The binder covers a largely helical surface of a polyketide cyclase, where exposed leucines, prolines and a phenylalanine alternate with small glycines and alanines. Arginines border this patch, and nearby loops and strands complete it.

The target sequence is: MARRLRPVELDFTASAPVRLVFTATLAAPPAAVYRSLAVEVGSTPSWFTALVSAVPTADGAGRSVRLRGGIVLEETILAAEPEVRYAYRVDSTNAPGVTAMAEEWALSPAGRGTLLRWTMAADGPAPFRLGLRLARPGLGRSFRGAADRLDRRLTPARPPSPGSSR

The starting design, an 85-residue minibinder, is: DDFYDLYFRRARDDDDEDGGFPGYFFVSQYIAERFLAARAASGDGDDDDDDDDEEEVAELSALAMEAYENNFNEDVYDEIYRRFR

The two are predicted to dock like this:
Amino acid sequence: MARRLRPVELDFTASAPVRLVFTATLAAPPAAVYRSLAVEVGSTPSWFTALVSAVPTADGAGRSVRLRGGIVLEETILAAEPEVRYAYRVDSTNAPGVTAMAEEWALSPAGRGTLLRWTMAADGPAPFRLGLRLARPGLGRSFRGAADRLDRRLTPARPPSPGSSR
Amino acid sequence: DDFYDLYFRRARDDDDEDGGFPGYFFVSQYIAERFLAARAASGDGDDDDDDDDEEEVAELSALAMEAYENNFNEDVYDEIYRRFR
């Protein structure tokens, strides 16, 4: 029983009543990380295992996401800036309590790797807002596991040596 | 309660390596709902300054994590009600 949420724009990721921000440093370069996030959307469950599926919709202008536990989210892409930022809002969901939501993935170089920042921004009644704050440690744990899995996927155990060209 | 049973019944040994999201979120939301309802019913929270919210959030967050990792036990809810009556 999906509900329509209040449509929000990119500025909501900075202004939302609840903002949870998580960071991780990956050895993978920003181009590979961005491609995994924004281009290879269908492969997201292979590293962010809370997702059961993620499917591009509206010719890539949106996403349809299913989470474990039967939660469905229909999303509109708000930003797709290669190697810099990928963000979307939730247009409808069956998740209880939430009235507006957006997420932002921000990338910046960290040496040859990537500093990845994930922002979950949301609004809802007081029980929802408090519940989201209570979930911060568990969400952080899930994010770190997802980031580690993504990094392993993108940087196999033996990167090429500089002198191995033959 | 049926919502809780529906979403949190599965044992953690069925999870993949980092399974818990969105289970942590649902447990946290359920605890938040019960905490706020108990606070409203008791009426003894007349000191409503926001300074106590940070410590209370940390304590409730620890209870939510414990509840999720131990396949949620209604005794955790009873402890929350006793503590914040």

Every structure and binding outcome described here comes from computational prediction, not from measurement. All mutations are in the binder, and each step is made from, and compared with, the best design so far.

## Step 1: Positions 28 and 69

Q: Binder S28, in helix 2, lies against target G131, L134 and A135, while binder E69, in helix 3, forms a salt bridge with target R141. What does S28E+E69Q do?

A: It is predicted to destabilize the complex greatly, and no reliable binding arrangement emerges. A larger, charged side chain may fit poorly at position 28, but this step cannot separate the two mutations.

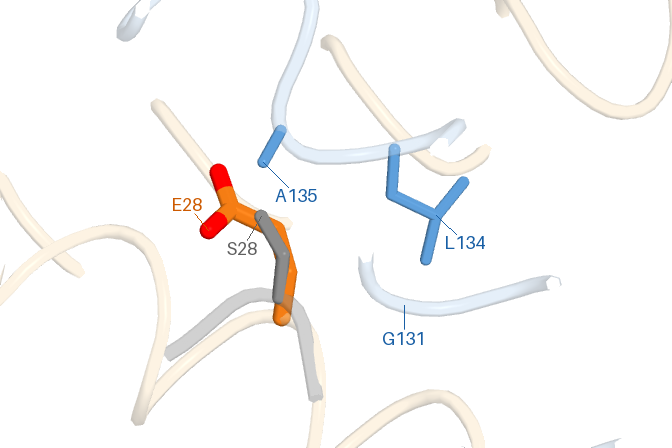
S28E is shown with the old side chain in gray, the new one in orange, and target G131, L134 and A135 in blue. The close-ups each come from a single predicted structure, whose polar contacts are dashed; the text goes by what most predictions agree on, which may be fewer bonds.

## Step 2: Histidine at 69

Q: How does E69H fare, replacing only the glutamate that pairs with target R141?

A: The score is essentially unchanged, and the starting design stays. H69 has no lasting contact with the target, so the salt bridge seems dispensable. That makes S28E the likelier cause in step 1.

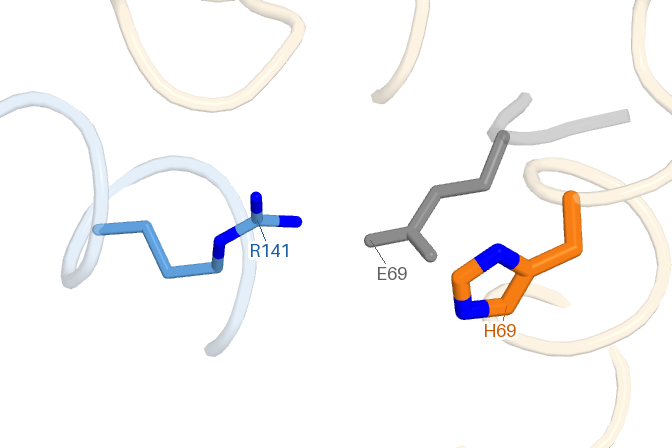
E69H is shown beside target R141.

## Step 3: Phenylalanine at 28

Q: S28F puts an aromatic ring where serine meets target G131, L134 and A135. What follows?

A: The variant is inferior by the score and cannot be placed on the target with confidence. The target's glycine and alanine let a helix approach closely, probably leaving too little room for a ring.

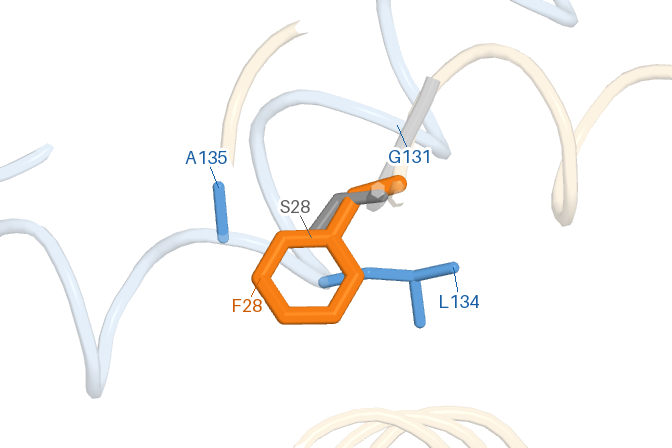
S28F appears with target G131, L134 and A135.

## Step 4: Positions 16 and 20

Q: In the binder loop before helix 2, D16 grazes target R68 and G20 grazes target S142. What comes of D16E+G20A?

A: Predicted stability stays about level, and neither mutation is kept. E16 holds no steady contact, while A20 still only brushes target S142. These modest changes apparently add little to the interface.

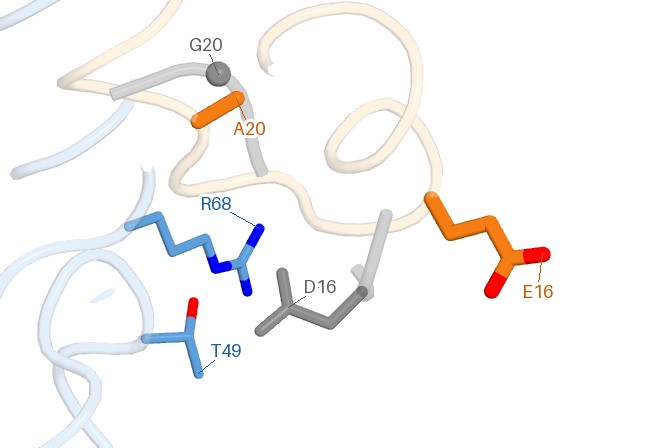
D16E+G20A is drawn with target T49 and R68.

## Step 5: Positions 21 and 35

Q: Binder F21, in the same loop, rests against target A50, L139 and S142, and F35 in helix 2 covers target L130. How does F21Y+F35M compare?

A: The pair is predicted to destabilize the complex. Y21 reaches target F48, A50, L67, W118, M120 and L139, while M35 hardly meets target L130. Burying a hydroxyl among nonpolar groups may be costly, as may losing the ring at 35. Having more neighbours does not guarantee a better fit.

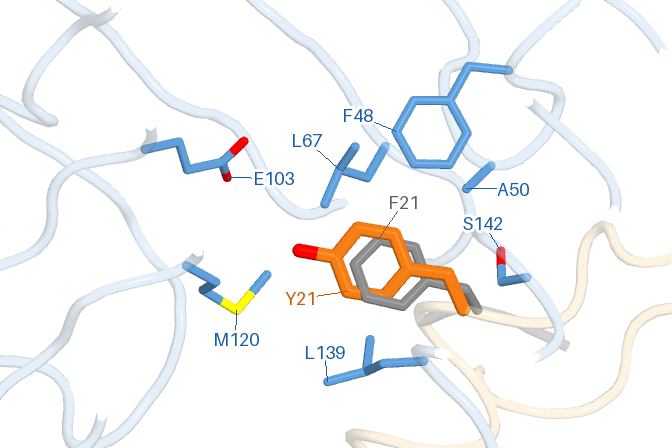
F21Y is shown among target residues including F48, A50, L67, M120 and L139.

## Step 6: Leucine at 28

Q: What if S28L offers target G131, L134 and A135 an aliphatic side chain in place of serine?

A: By the score it is inferior, and its placement is uncertain. Charged, aromatic and aliphatic replacements all exceed serine in size, which points to crowding as the shared problem.

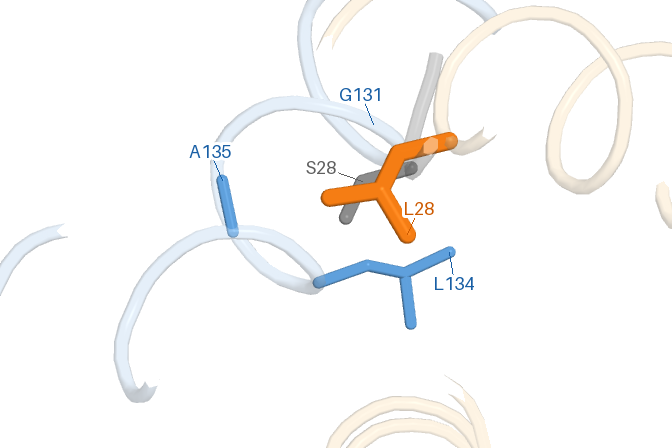
S28L is drawn beside target G131, L134 and A135.

## Step 7: Valine at 32

Q: One turn further along helix 2, binder A32 touches target L130. What is the effect of A32V?

A: A large destabilization is predicted, with no dependable model of the complex. Valine branches right next to the backbone, so it may hold the helices apart. It also favors helix formation less than alanine does.

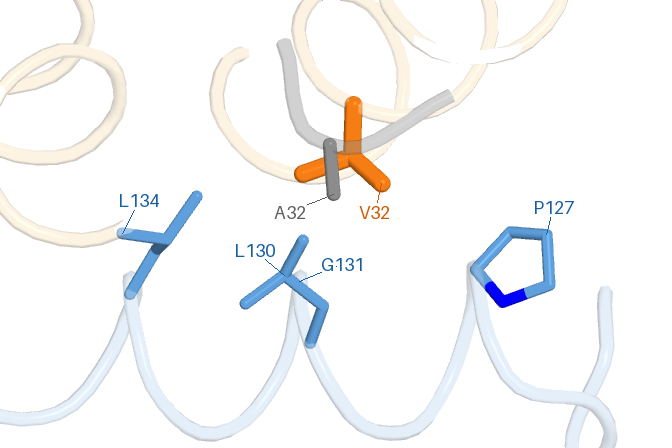
A32V appears with target P127, L130, G131 and L134.

## Step 8: Positions 18 and 61

Q: Binder loop residue D18 forms a salt bridge with target R149. S61, in helix 3, touches target L134 and P137 and hydrogen-bonds to the L134 backbone. What happens with D18L+S61W?

A: The result is far inferior by the score, and the binder finds no convincing position. Both polar groups are removed and a bulky ring is added, so either mutation could be responsible.

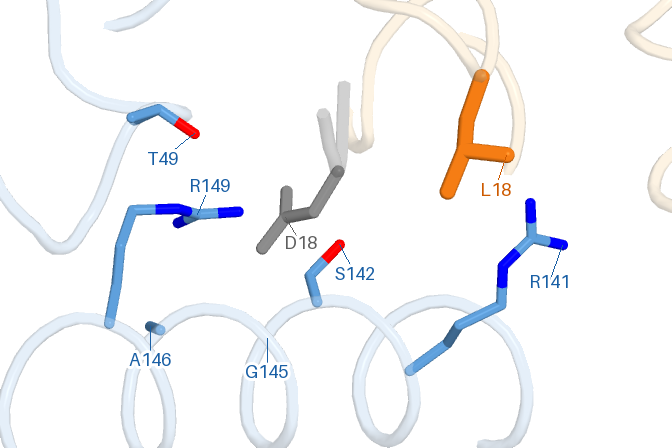
D18L, laid onto the earlier design's pose, is shown with target residues including S142 and R149.

## Step 9: Phenylalanine at 24

Q: Binder Y24, in helix 2, lies over target G138. What does removing its hydroxyl through Y24F do?

A: It makes no appreciable difference to the score, and tyrosine stays. F24 contacts target A135 as well as G138, and binder D14 now meets target R68. The ring appears sufficient for this contact.

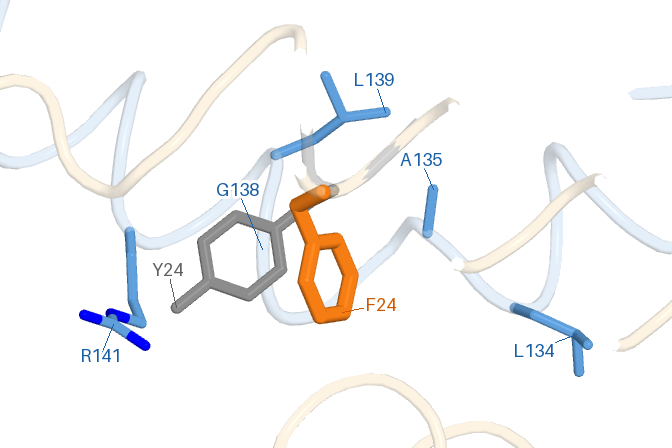
Y24F is shown with target L134, A135, G138, L139 and R141.

## Step 10: Positions 21 and 32

Q: F21L+A32M changes the ring that meets target A50, L139 and S142, along with the alanine against target L130. How does the design respond?

A: The complex is predicted to be strongly destabilized, and its contacts cannot be read reliably. Methionine may crowd position 32, as valine seems to, although losing the aromatic ring at 21 could also contribute.

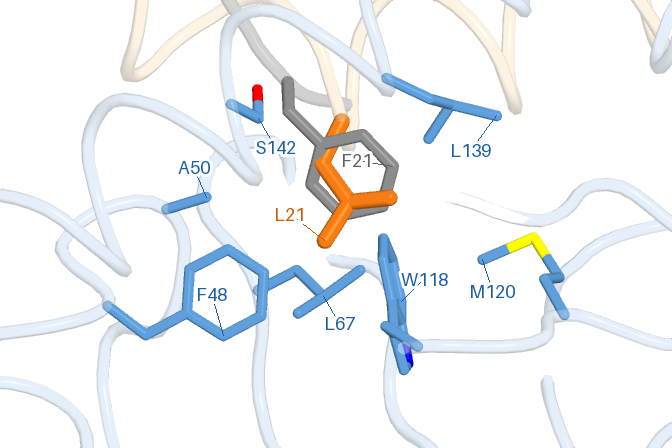
F21L appears among target residues including A50, L139 and S142.

## Step 11: Positions 16 and 61

Q: Binder D16 only skims target R68, whereas S61 bonds to the backbone of target L134 and adjoins target P137. What does D16Q+S61W bring?

A: An inferior score results, without a trustworthy bound structure. Tryptophan at 61 is shared with step 8, suggesting that it is too large for this spot, though neither step isolates it.

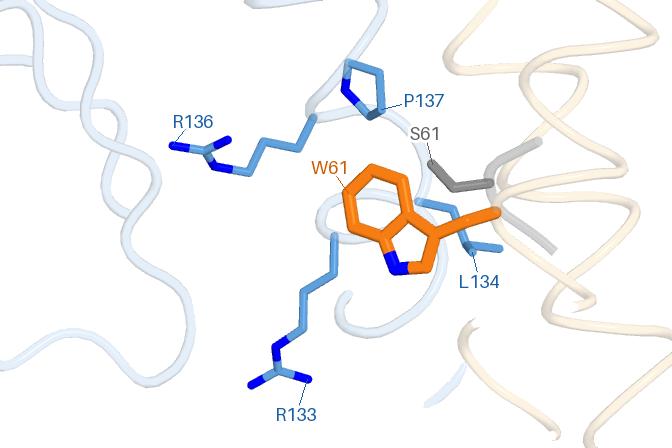
S61W is drawn with target R133, L134, R136 and P137.

## Step 12: Methionine at 29

Q: Binder Q29, in helix 2, hydrogen-bonds to the backbone of target P96. What happens when Q29M substitutes a nonpolar chain of similar length?

A: The mutation is predicted to stabilize the complex, and this variant becomes the best design so far. M29 settles against target P127 and F128. Elsewhere, binder D14 gains target R68 and binder F25 gains target P96, while S61 loses its packing against target L134. Covering the proline and phenylalanine rings plausibly outweighs a hydrogen bond for which water competes.

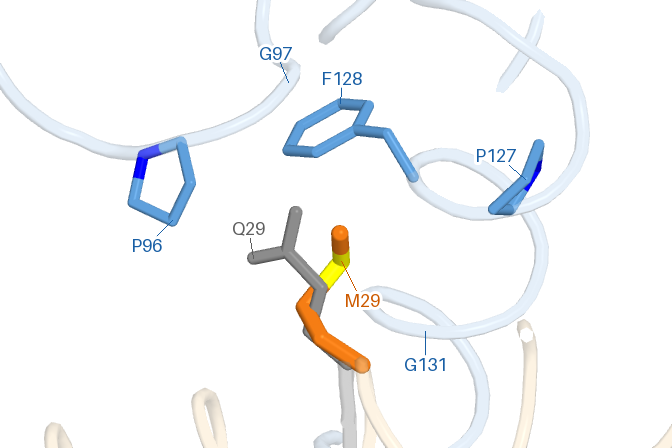
Q29M is shown with target P96, G97, P127, F128 and G131.

## Step 13: Positions 61 and 65

Q: In helix 3, binder S61 bonds to the backbone of target L134, and M65 leans on target P137. With Q29M in place, what does S61R+M65L do?

A: It is far inferior by the score. R61 bonds to the backbone of target R133 and touches L134 and P137, but L65 scarcely reaches that proline. Binder Y68 gains target R141, while binder F25 loses target P96 and binder S28 loses a hydrogen bond to the target A135 backbone. Changes in helix 3 may therefore unsettle helix 2.

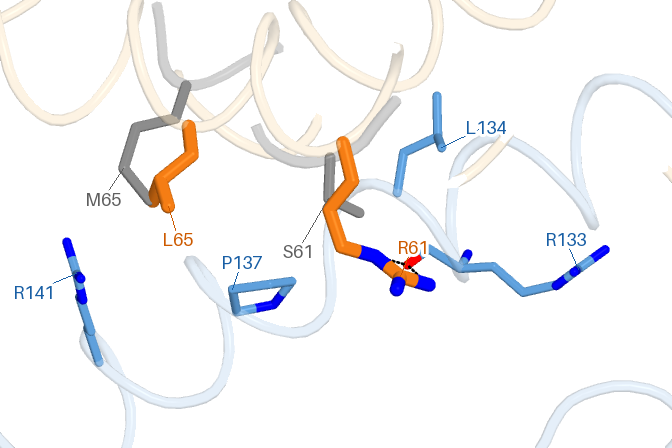
S61R+M65L appears with target R133, L134, P137 and R141.

## Step 14: Isoleucine at 26

Q: Binder F26, in helix 2, now spans target I71 and P96. How does F26I fare?

A: Destabilization is predicted. I26 keeps target P96 but loses I71, probably because it lacks the ring's reach. Binder F3, Y7 and F21 gain target P96, G69 and M120, respectively, while binder D14 loses target R68. The added contacts evidently do not compensate.

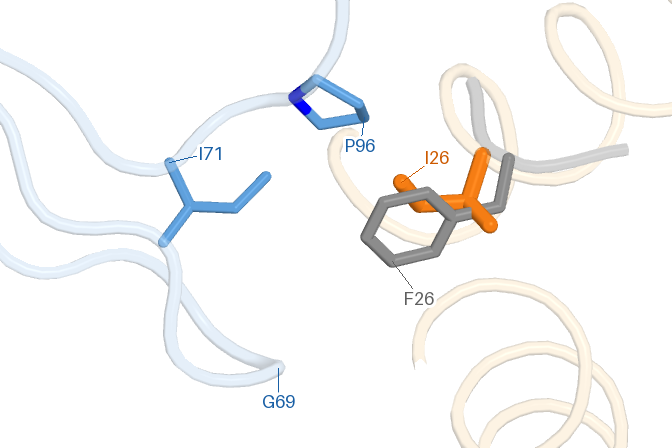
F26I is drawn beside target G69, I71 and P96.

## Step 15: Positions 19 and 68

Q: Binder loop residue G19 lightly brushes target R141 and S142, and Y68 in helix 3 has no persistent target contact. What comes of G19S+Y68K?

A: The pair is far superior by the score and joins Q29M in the best design so far. S19 rests against target A50, and its backbone hydrogen-bonds to target S142. K68 makes no steady contact. Binder D14 shifts from target R68 to G69, and binder F21 trades target L139 for L67 and I71. Serine may steady the loop, while lysine may suit an exposed helix position, but their contributions cannot be separated.

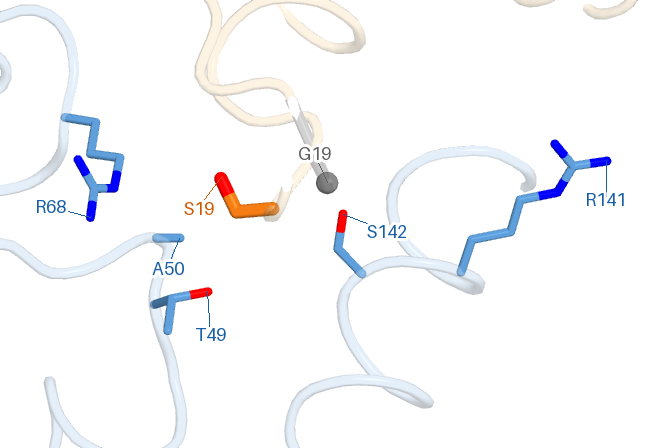
G19S is shown with target T49, A50, R68, R141 and S142.

## Step 16: Positions 28 and 32

Q: Binder S28 nestles against target G131, L134 and A135, bonding to the A135 backbone, and binder A32 meets target L130. What does S28W+A32H do?

A: It is predicted to destabilize the complex severely, leaving the binder's position unresolved. Two rings presumably cannot fit where the helices run so close, in line with the earlier enlargements at both positions.

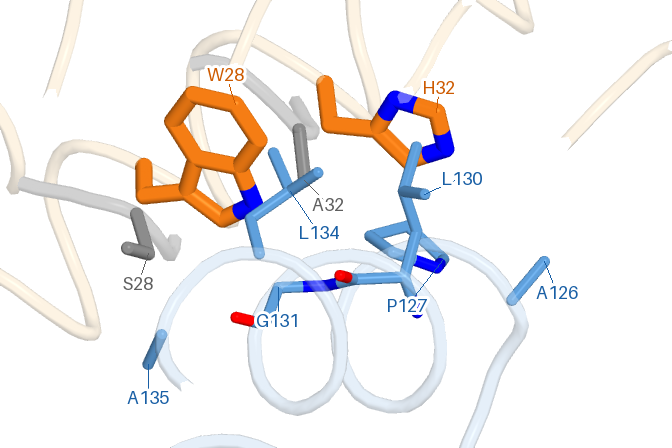
S28W+A32H, laid onto the earlier design's pose, appears with target residues including L130, G131, L134 and A135.

## Step 17: Positions 25 and 61

Q: Binder F25, in helix 2, bridges target P96 and F128, while S61 bonds to the target L134 backbone and touches P137. How does F25L+S61R compare?

A: By the score it is far inferior, and no credible binding mode is found. Leucine may cover less of the target than the ring does. Every variant enlarging position 61 also fares poorly, though always alongside another mutation.

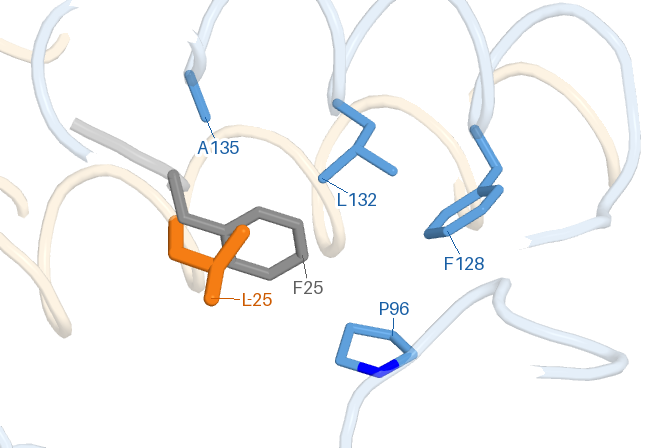
F25L is drawn with target P96, F128, L132 and A135.

## What the target wants

The best design overall comes from step 15. It carries G19S+Q29M+Y68K, is far superior to the start by the score, and has a confidently predicted interface.

Its sequence is: DDFYDLYFRRARDDDDEDSGFPGYFFVSMYIAERFLAARAASGDGDDDDDDDDEEEVAELSALAMEAKENNFNEDVYDEIYRRFR

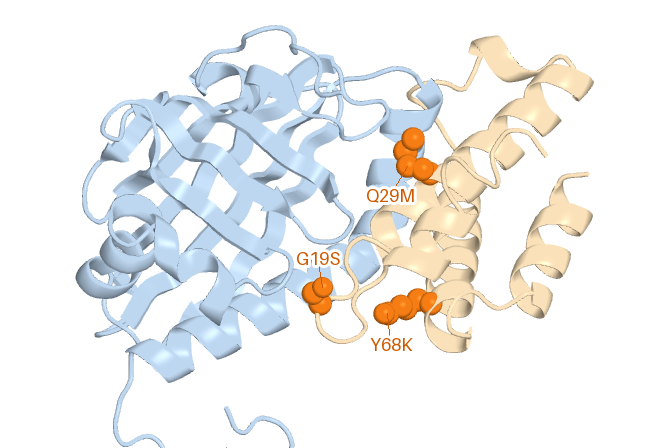
The whole final complex shows the target in pale blue and the binder in pale orange, with side chains that differ from the start as orange spheres.

The predictions favor a binder helix that lies close against the target from L130 to A135, with small residues at the nearest points: serine at 28 and alanine at 32. Around them they favor nonpolar coverage, with methionine at 29 against target F128 and phenylalanine at 26 against target P96. Tyrosine and phenylalanine serve about equally at 24. Binder F21, F25, F35, S61 and M65 also seem worth keeping, though that evidence comes only from paired mutations. Likewise, serine at 19, beside target A50 and S142, and lysine at 68 are favored as a pair.

The salt bridge from binder position 69 appears optional. What the predictions most consistently disfavor is added bulk at binder positions 28 and 32, and probably at 61, where a small serine can hydrogen-bond to the target's backbone.